Our target was D-alanine--poly(phosphoribitol) ligase subunit 2 from Solirubrobacterales, or possibly one domain of it: MSGPQALEPIVGDLIREAIQVDVPAVDTDLIETGLLDSLALVTLITELEREFGFQLPLDDFDVERFRTVERIAAFVAEHRPEAEGSAA

We started from this 66-residue, three-helix minibinder: MSRRRRFLRLLKKILRQIFKNPRYRKQYRRFYRKFKREIRELFGDDELEEELEEFFEELEEELEEE

Predicted structure:
Amino acid sequence: MSGPQALEPIVGDLIREAIQVDVPAVDTDLIETGLLDSLALVTLITELEREFGFQLPLDDFDVERFRTVERIAAFVAEHRPEAEGSAA
Amino acid sequence: MSRRRRFLRLLKKILRQIFKNPRYRKQYRRFYRKFKREIRELFGDDELEEELEEFFEELEEELEEE
């Protein structure tokens, strides 16, 4: 069961810790609801980079990737450094 | 690139994309003055300030409607 969905609780915890926001569901629109303002979103992205060890490519930035915990988890799964594989 | 310049570039990309979407733009118009003040506090005393003020002018033109 290792995939983007496994990251969703971790992302939710990061949001709670970094910007003090409790997200009610993994598909809650964080931007439209106002749970993330623009400064909070930059802060969150910076913390994601630290926690998961990647650097967001600014040239291809798309705010829609960060609208929900579900989408953030998928983004992190796509961009985090390849750790030890789980082939066995 | 410095952390502050990277932060500003990311912030500008976020705000441009938010203001393109009518659903988000309506919400952000209400709080724009507060955001502008907070952002100025972060960047107001160095070379990035001029870039920031040009950006705010761009956004304010987009917020003006008939």

The site was a hydrophobic patch formed by target L39, L41, V42, I45, L58 and F61, bordered by the acidic E32, D37 and E49. The binder's first helix lay across it, placing L10 and I14 in the middle, while the second helix covered the side around target I31 and L39. Every structure and binding outcome here came from a computer prediction, and none was measured.

The first variant carried R23E and I39T, both in the binder's second helix, and was expected to make little difference to binding. R23 had formed a salt bridge with target E32 but also sat near the like charge of target R67. Glutamate kept neither contact, so losing an attraction and a repulsion may have balanced out. Position 39 only grazed target L39 with either side chain.

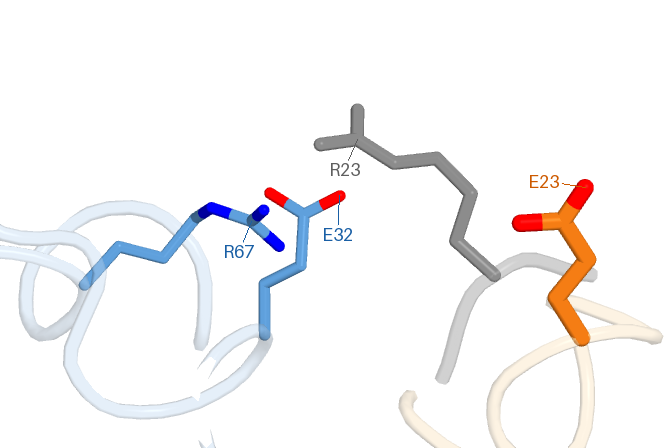
R23E beside target E32 and R67, with the old side chain in gray, the new one in orange and target residues in blue. These views use one predicted model apiece and draw its polar contacts as dashes; the description keeps to bonds found in a majority of the models.

Q27R with L42K was likewise expected neither to help nor to hurt. On the second helix, the longer arginine turned a glancing contact into hydrogen bonds with the backbone of target E32 and T33. Lysine, however, gave up the hydrophobic contact between binder L42 and target L39, perhaps cancelling any gain.

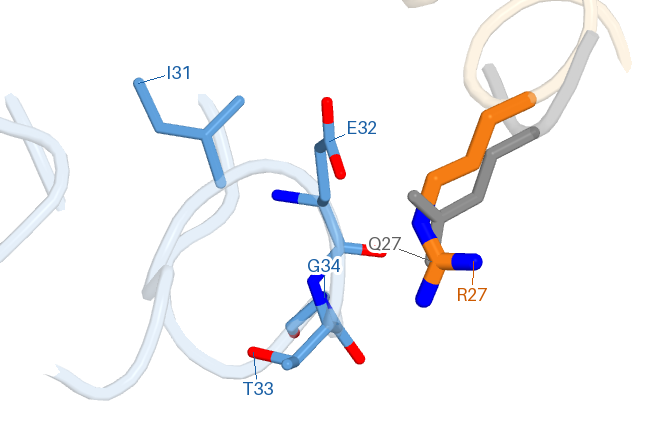
Q27R alongside target I31, E32, T33 and G34.

Next came R6K and E38L, a pair expected to hurt badly. In the first helix, R6 had paired with target E49, hydrogen-bonded to the backbone of L56 and leaned on L58, while binder E38 had rested against target L39. The variant could not be placed reliably on the target. Lysine lacks arginine's broad, forked tip and may have been unable to serve several partners, though neither mutation was tested alone.

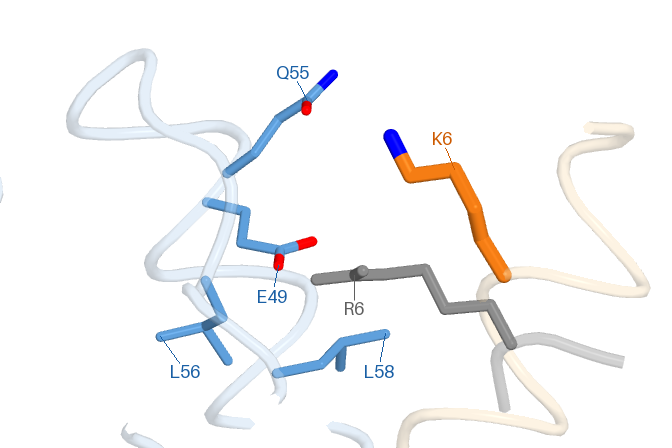
R6K with target E49, Q55, L56 and L58.

With Y24T and E38R, predicted binding stayed about level, and the starting design remained the running best. Y24 had touched target I31 and E32 and hydrogen-bonded to R67, all of which the small threonine scarcely reached. R38 kept its contact with target L39 and added a salt bridge to target D37, a charge match that may have made up the loss.

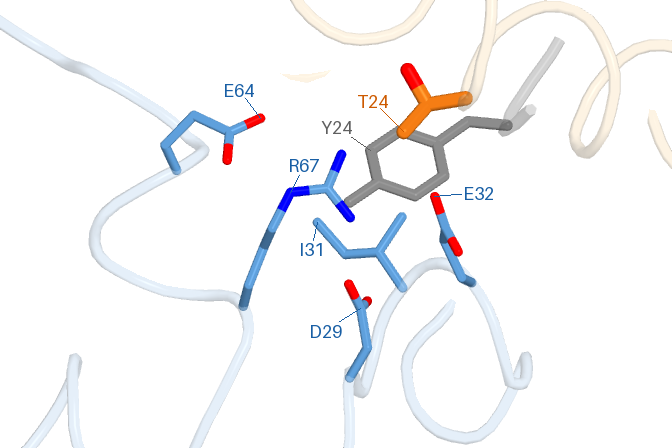
Y24T near target I31, E32, E64 and R67.

F7L with L42F was expected to help, and this variant became the running best. In the first helix, F7 had covered target L39 and V42, whereas leucine touched only V42. In the second, F42 met target L39 just as leucine had, but with a larger side chain. Moving the aromatic ring between helices may have given a better fit around this hydrophobic ridge, even though binder R6 lost touch with target L58.

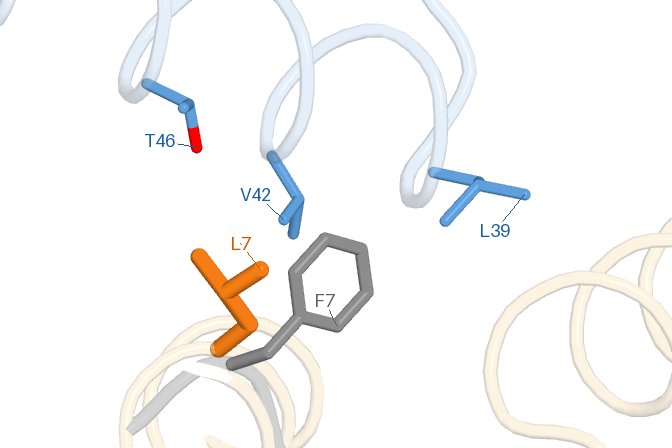
F7L beside target L39, V42 and T46.

On that background, R9F, Q27N and Y28F together were expected to hurt. Position 9 still lay against target L58, but the shorter N27 lost glutamine's faint contacts. Y28 had nestled against target D37 and S38 and hydrogen-bonded to the S38 backbone, while phenylalanine made no lasting contact. The missing hydroxyl was one plausible cause.

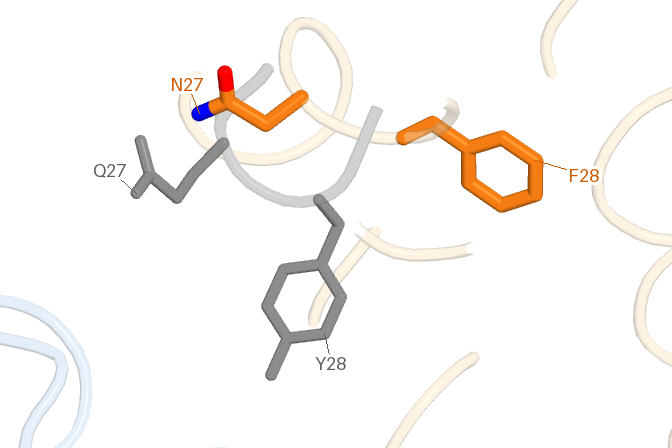
Y28F and Q27N, with the old binder overlaid on the new pose and no target residue near enough to draw.

The combination of L10F, L11M and Y24F was expected to hurt severely. L10 had sat among target V42, I45, L58 and F61, and binder L11 against target S38 and V42. Y24 had hydrogen-bonded to target E64 and R67. No trustworthy arrangement emerged for the variant, so crowding by a rigid ring at position 10 remained a guess, as did any cost from the other two mutations.

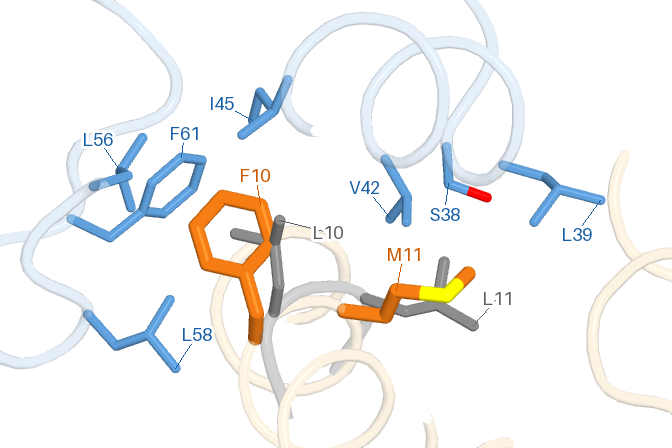
L10F and L11M overlaid on the earlier pose, among target S38, V42, I45, L58 and F61.

Then came I18L with E38R, which was expected to help and was carried forward. Near the end of the first helix, position 18 shifted its contact from target I31 to V63. In the second, E38 had been close to the like charge of target D37, and arginine replaced that repulsion with a salt bridge. This was an appealing explanation, but E38R had also appeared in a neutral variant and could not take sole credit.

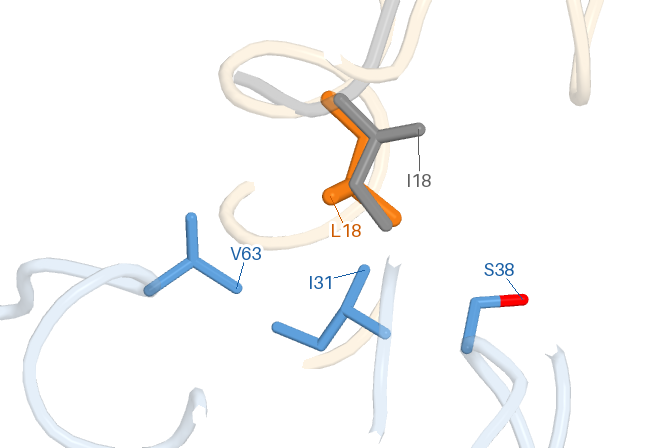
I18L with target I31, S38 and V63.

Pairing L10F with Q17E was expected to hurt greatly. L10 had occupied the hydrophobic center, and Q17 had lain against target F61 and V63, hydrogen-bonding to their backbones. The variant's position was too uncertain to read new contacts. Glutamate cannot donate hydrogen bonds as glutamine's amide does, which offered one explanation, while a second setback involving L10F added to the suspicion that the ring fitted poorly.

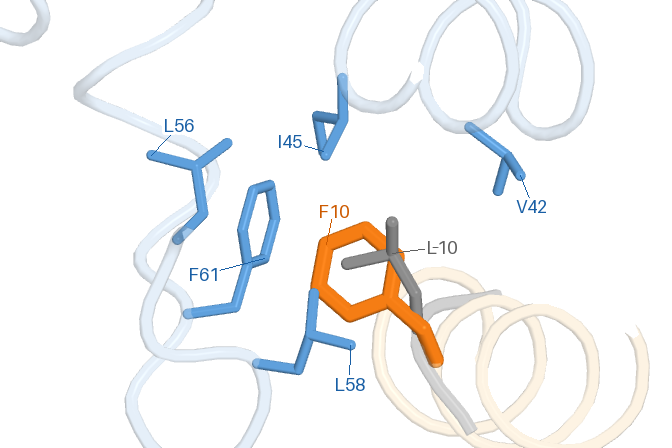
L10F among target V42, I45, L56, L58 and F61.

K13Y, I39V and F43P, taken together, were also expected to hurt a great deal. Tyrosine kept lysine's contacts with target L58 and F61, although its backbone hydrogen bond went to F61 instead of L58. The smaller V39 no longer reached target L39, and binder R23 and Y24 lost their packing against target E32. Position 43 made no lasting contact either way, but proline tends to break helices and may have distorted the second one.

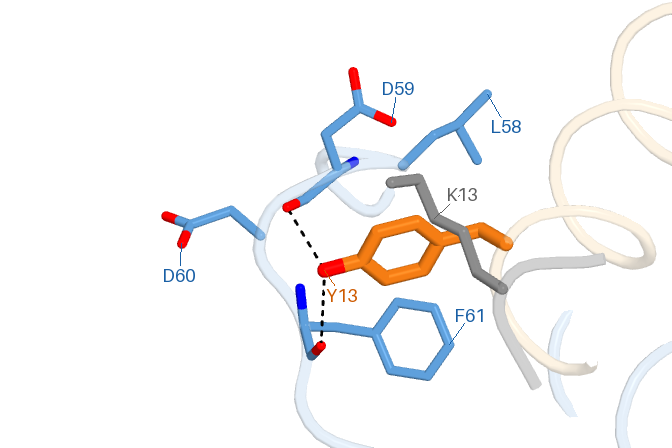
K13Y beside target L58, D59, D60 and F61.

The variant with L10N and I14R was expected to hurt sharply. Both original side chains had pressed into the hydrophobic patch, sharing target F61. Afterward the binder lay differently, with N10 holding no contact and R14 reaching target T46 and E47, forming a salt bridge with the latter near the like charge of target R50. The patch probably offered these polar groups nothing to replace the water they would shed on burial.

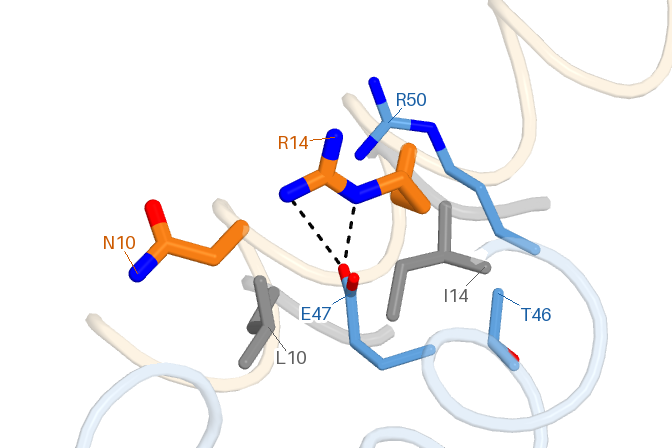
I14R and L10N with target T46, E47 and R50, the old binder overlaid on the new pose.

L7K, F31M and F35N were jointly expected to help, giving a new running best. K7 kept the contact with target V42 and extended to T46, plausibly because a long carbon stem with a charged tip suited the edge of the patch. In the second helix, M31 reached target D37 where phenylalanine had made no consistent contact, and position 35 still only brushed it. Binder Y24 also settled against target E64.

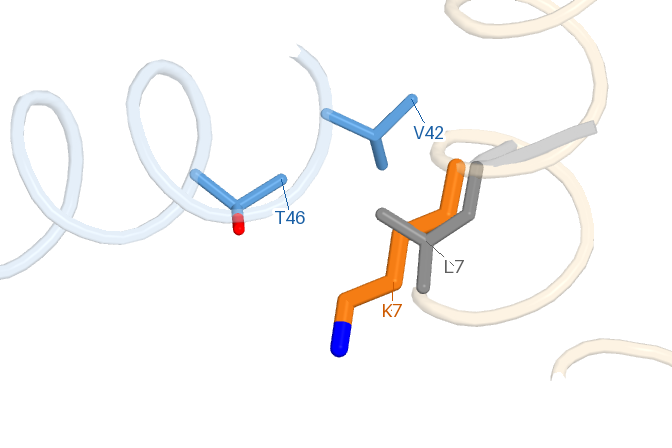
L7K next to target V42 and T46.

K7R, R9K and Y24F followed, and were expected to hurt substantially. R7 lost the contact with target T46, and K9 stayed on target L58 but dropped the salt bridge to D59. F24 retained only target E32, losing I31 and the hydrogen bond to E64. Binder I14 also slipped away from target S38 and V42, suggesting that chemically modest mutations at the rim had together disturbed the center.

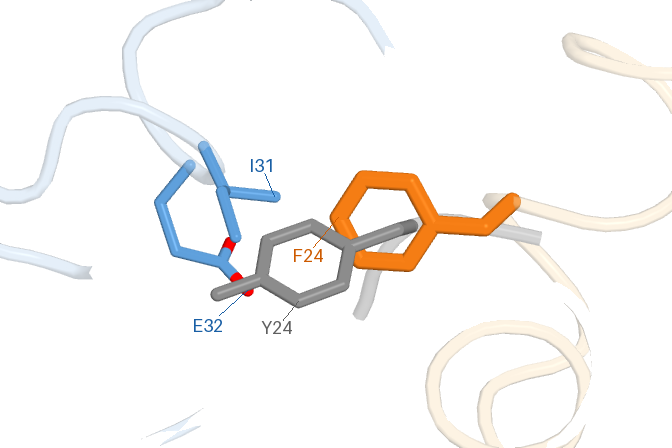
Y24F near target I31 and E32, the old binder overlaid on the new pose.

Two neighboring mutations, Q27R and Y28R, were expected to hurt. R27 gained packing and a backbone hydrogen bond at target E32. But Y28 had rested on target I31 and D37 and hydrogen-bonded to the backbone of I31 and L36, and arginine preserved none of this. As with Y28F, losing tyrosine seemed the likely cost, although position 27 had changed on both occasions.

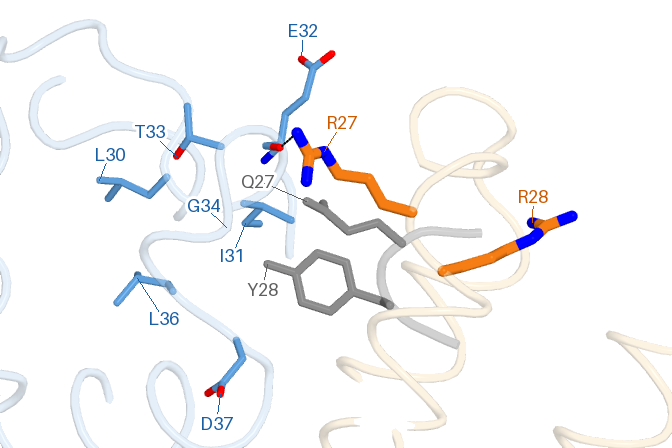
Q27R and Y28R along target I31, E32, L36 and D37.

For N21S, Q27F and E66Q, the expectation was that they would help, and all three joined the running best. S21, in the loop after the first helix, lost asparagine's hydrogen bond to target E64. F27 lost glutamine's light contacts, and the binder's terminal position 66 had no lasting contact before or after. The mutated residues' own contacts therefore did not explain the gain. Elsewhere, binder L11 picked up target L39 and binder L18 picked up target I31, so the first helix may have seated better.

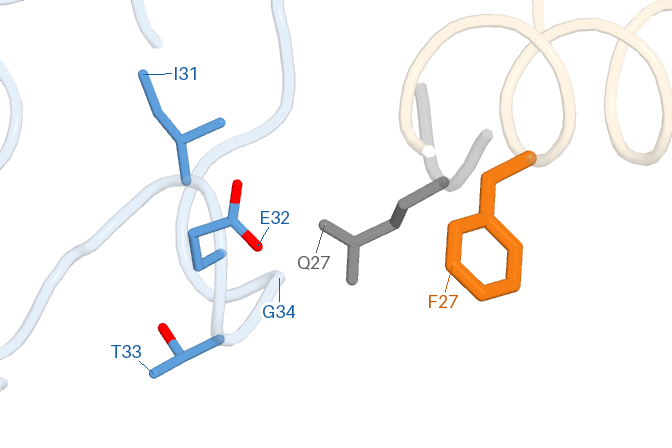
Q27F alongside target I31, E32, T33 and G34.

K20E in the binder's first helix and E49V in its third were expected to hurt. Neither position held a target contact before or after, so any effect was presumably indirect. Binder Y24 and F27 gained contacts at the rim, while binder L11 lost target L39 and binder L15 lost target S38, perhaps a poor trade.

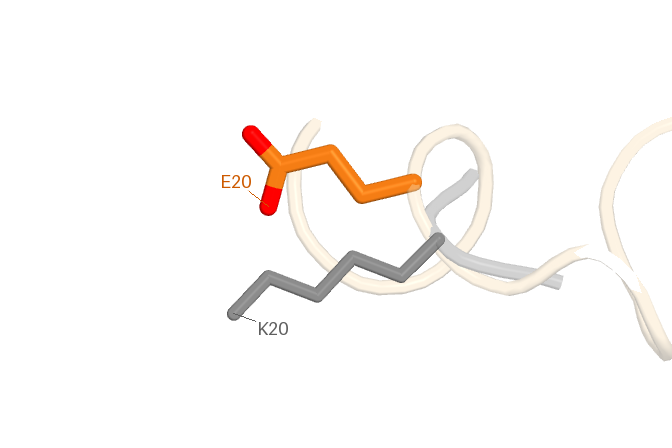
K20E, with no target residue near enough to draw.

I14A with E60D was expected to hurt heavily. I14 had filled the space among target S38, L41, V42 and F61, whereas binder E60, in the third helix, had no regular partner on the target. The variant yielded no dependable complex. Alanine's single methyl group probably left too much of that central space empty.

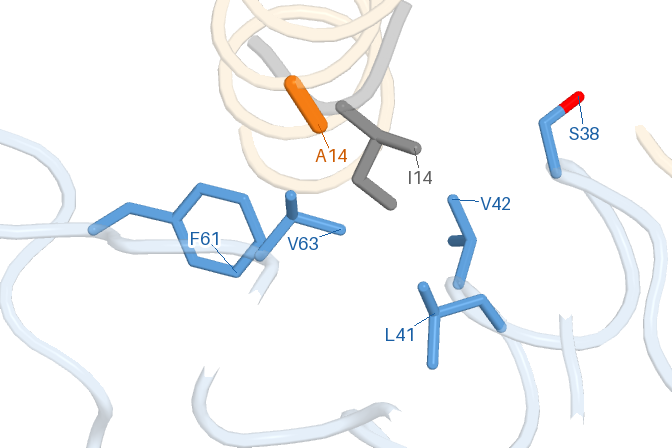
I14A overlaid on the earlier pose, among target S38, L41, V42 and F61.

R3I, I14S and L15Y, all in the first helix, were expected to hurt by a wide margin. R3 had held no target contact, L15 had touched target S38, and I14 had again been central. The new binding arrangement was uncertain, but serine is both small and polar, and the result matched the other variants that removed this isoleucine.

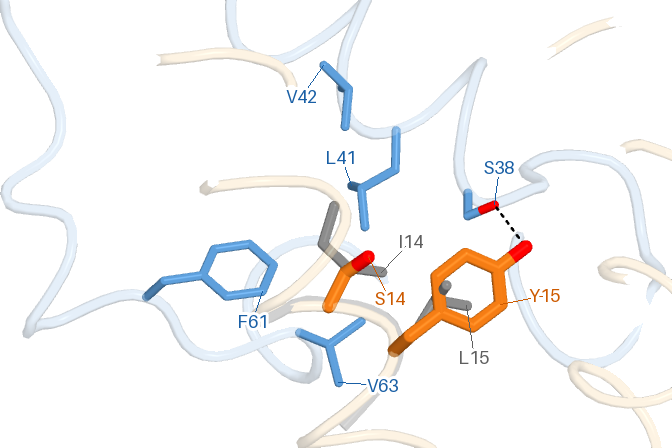
I14S and L15Y with target S38, L41, V42, F61 and V63.

The overall best design thus carried F7K (by way of leucine), I18L, N21S, Q27F, F31M, F35N, E38R, L42F and E66Q. It was predicted to bind far better than the start, with a confidently modelled interface.

Its sequence was: MSRRRRKLRLLKKILRQLFKSPRYRKFYRRMYRKNKRRIREFFGDDELEEELEEFFEELEEELEEQ

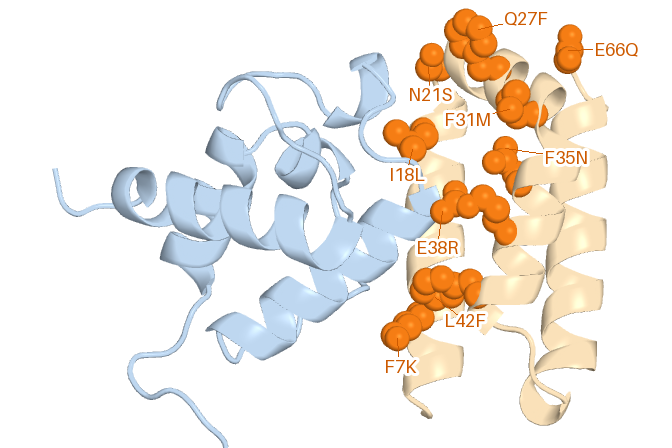
The final complex, with the target in pale blue, the binder in pale orange and side chains that differ from the start as orange spheres.

What the predictions favored was a first helix with medium-sized aliphatic side chains, L10 and I14, on the patch around target V42 and F61, supported by binder L11, L15 and L18. Polar residues secured its edges, with arginine at 6 for target E49, glutamine at 17 for the backbone of target F61 and V63, and lysines at 7 and 13 lying along the rim. From the second helix, they favored arginine at 38 opposite target D37, hydrophobic I39 and F42 against target L39, and Y24 on target I31. Keeping Y28 also looked prudent, although it was not among the final contacts.

They disfavored variants with an aromatic or polar residue at 10, a small or charged one at 14, lysine at 6, glutamate at 17, phenylalanine at 24 or proline within the second helix. Because mutations always came in groups, each preference remained an inference, but the broad pattern favored preserving the hydrophobic center and tuning shape and charge around it.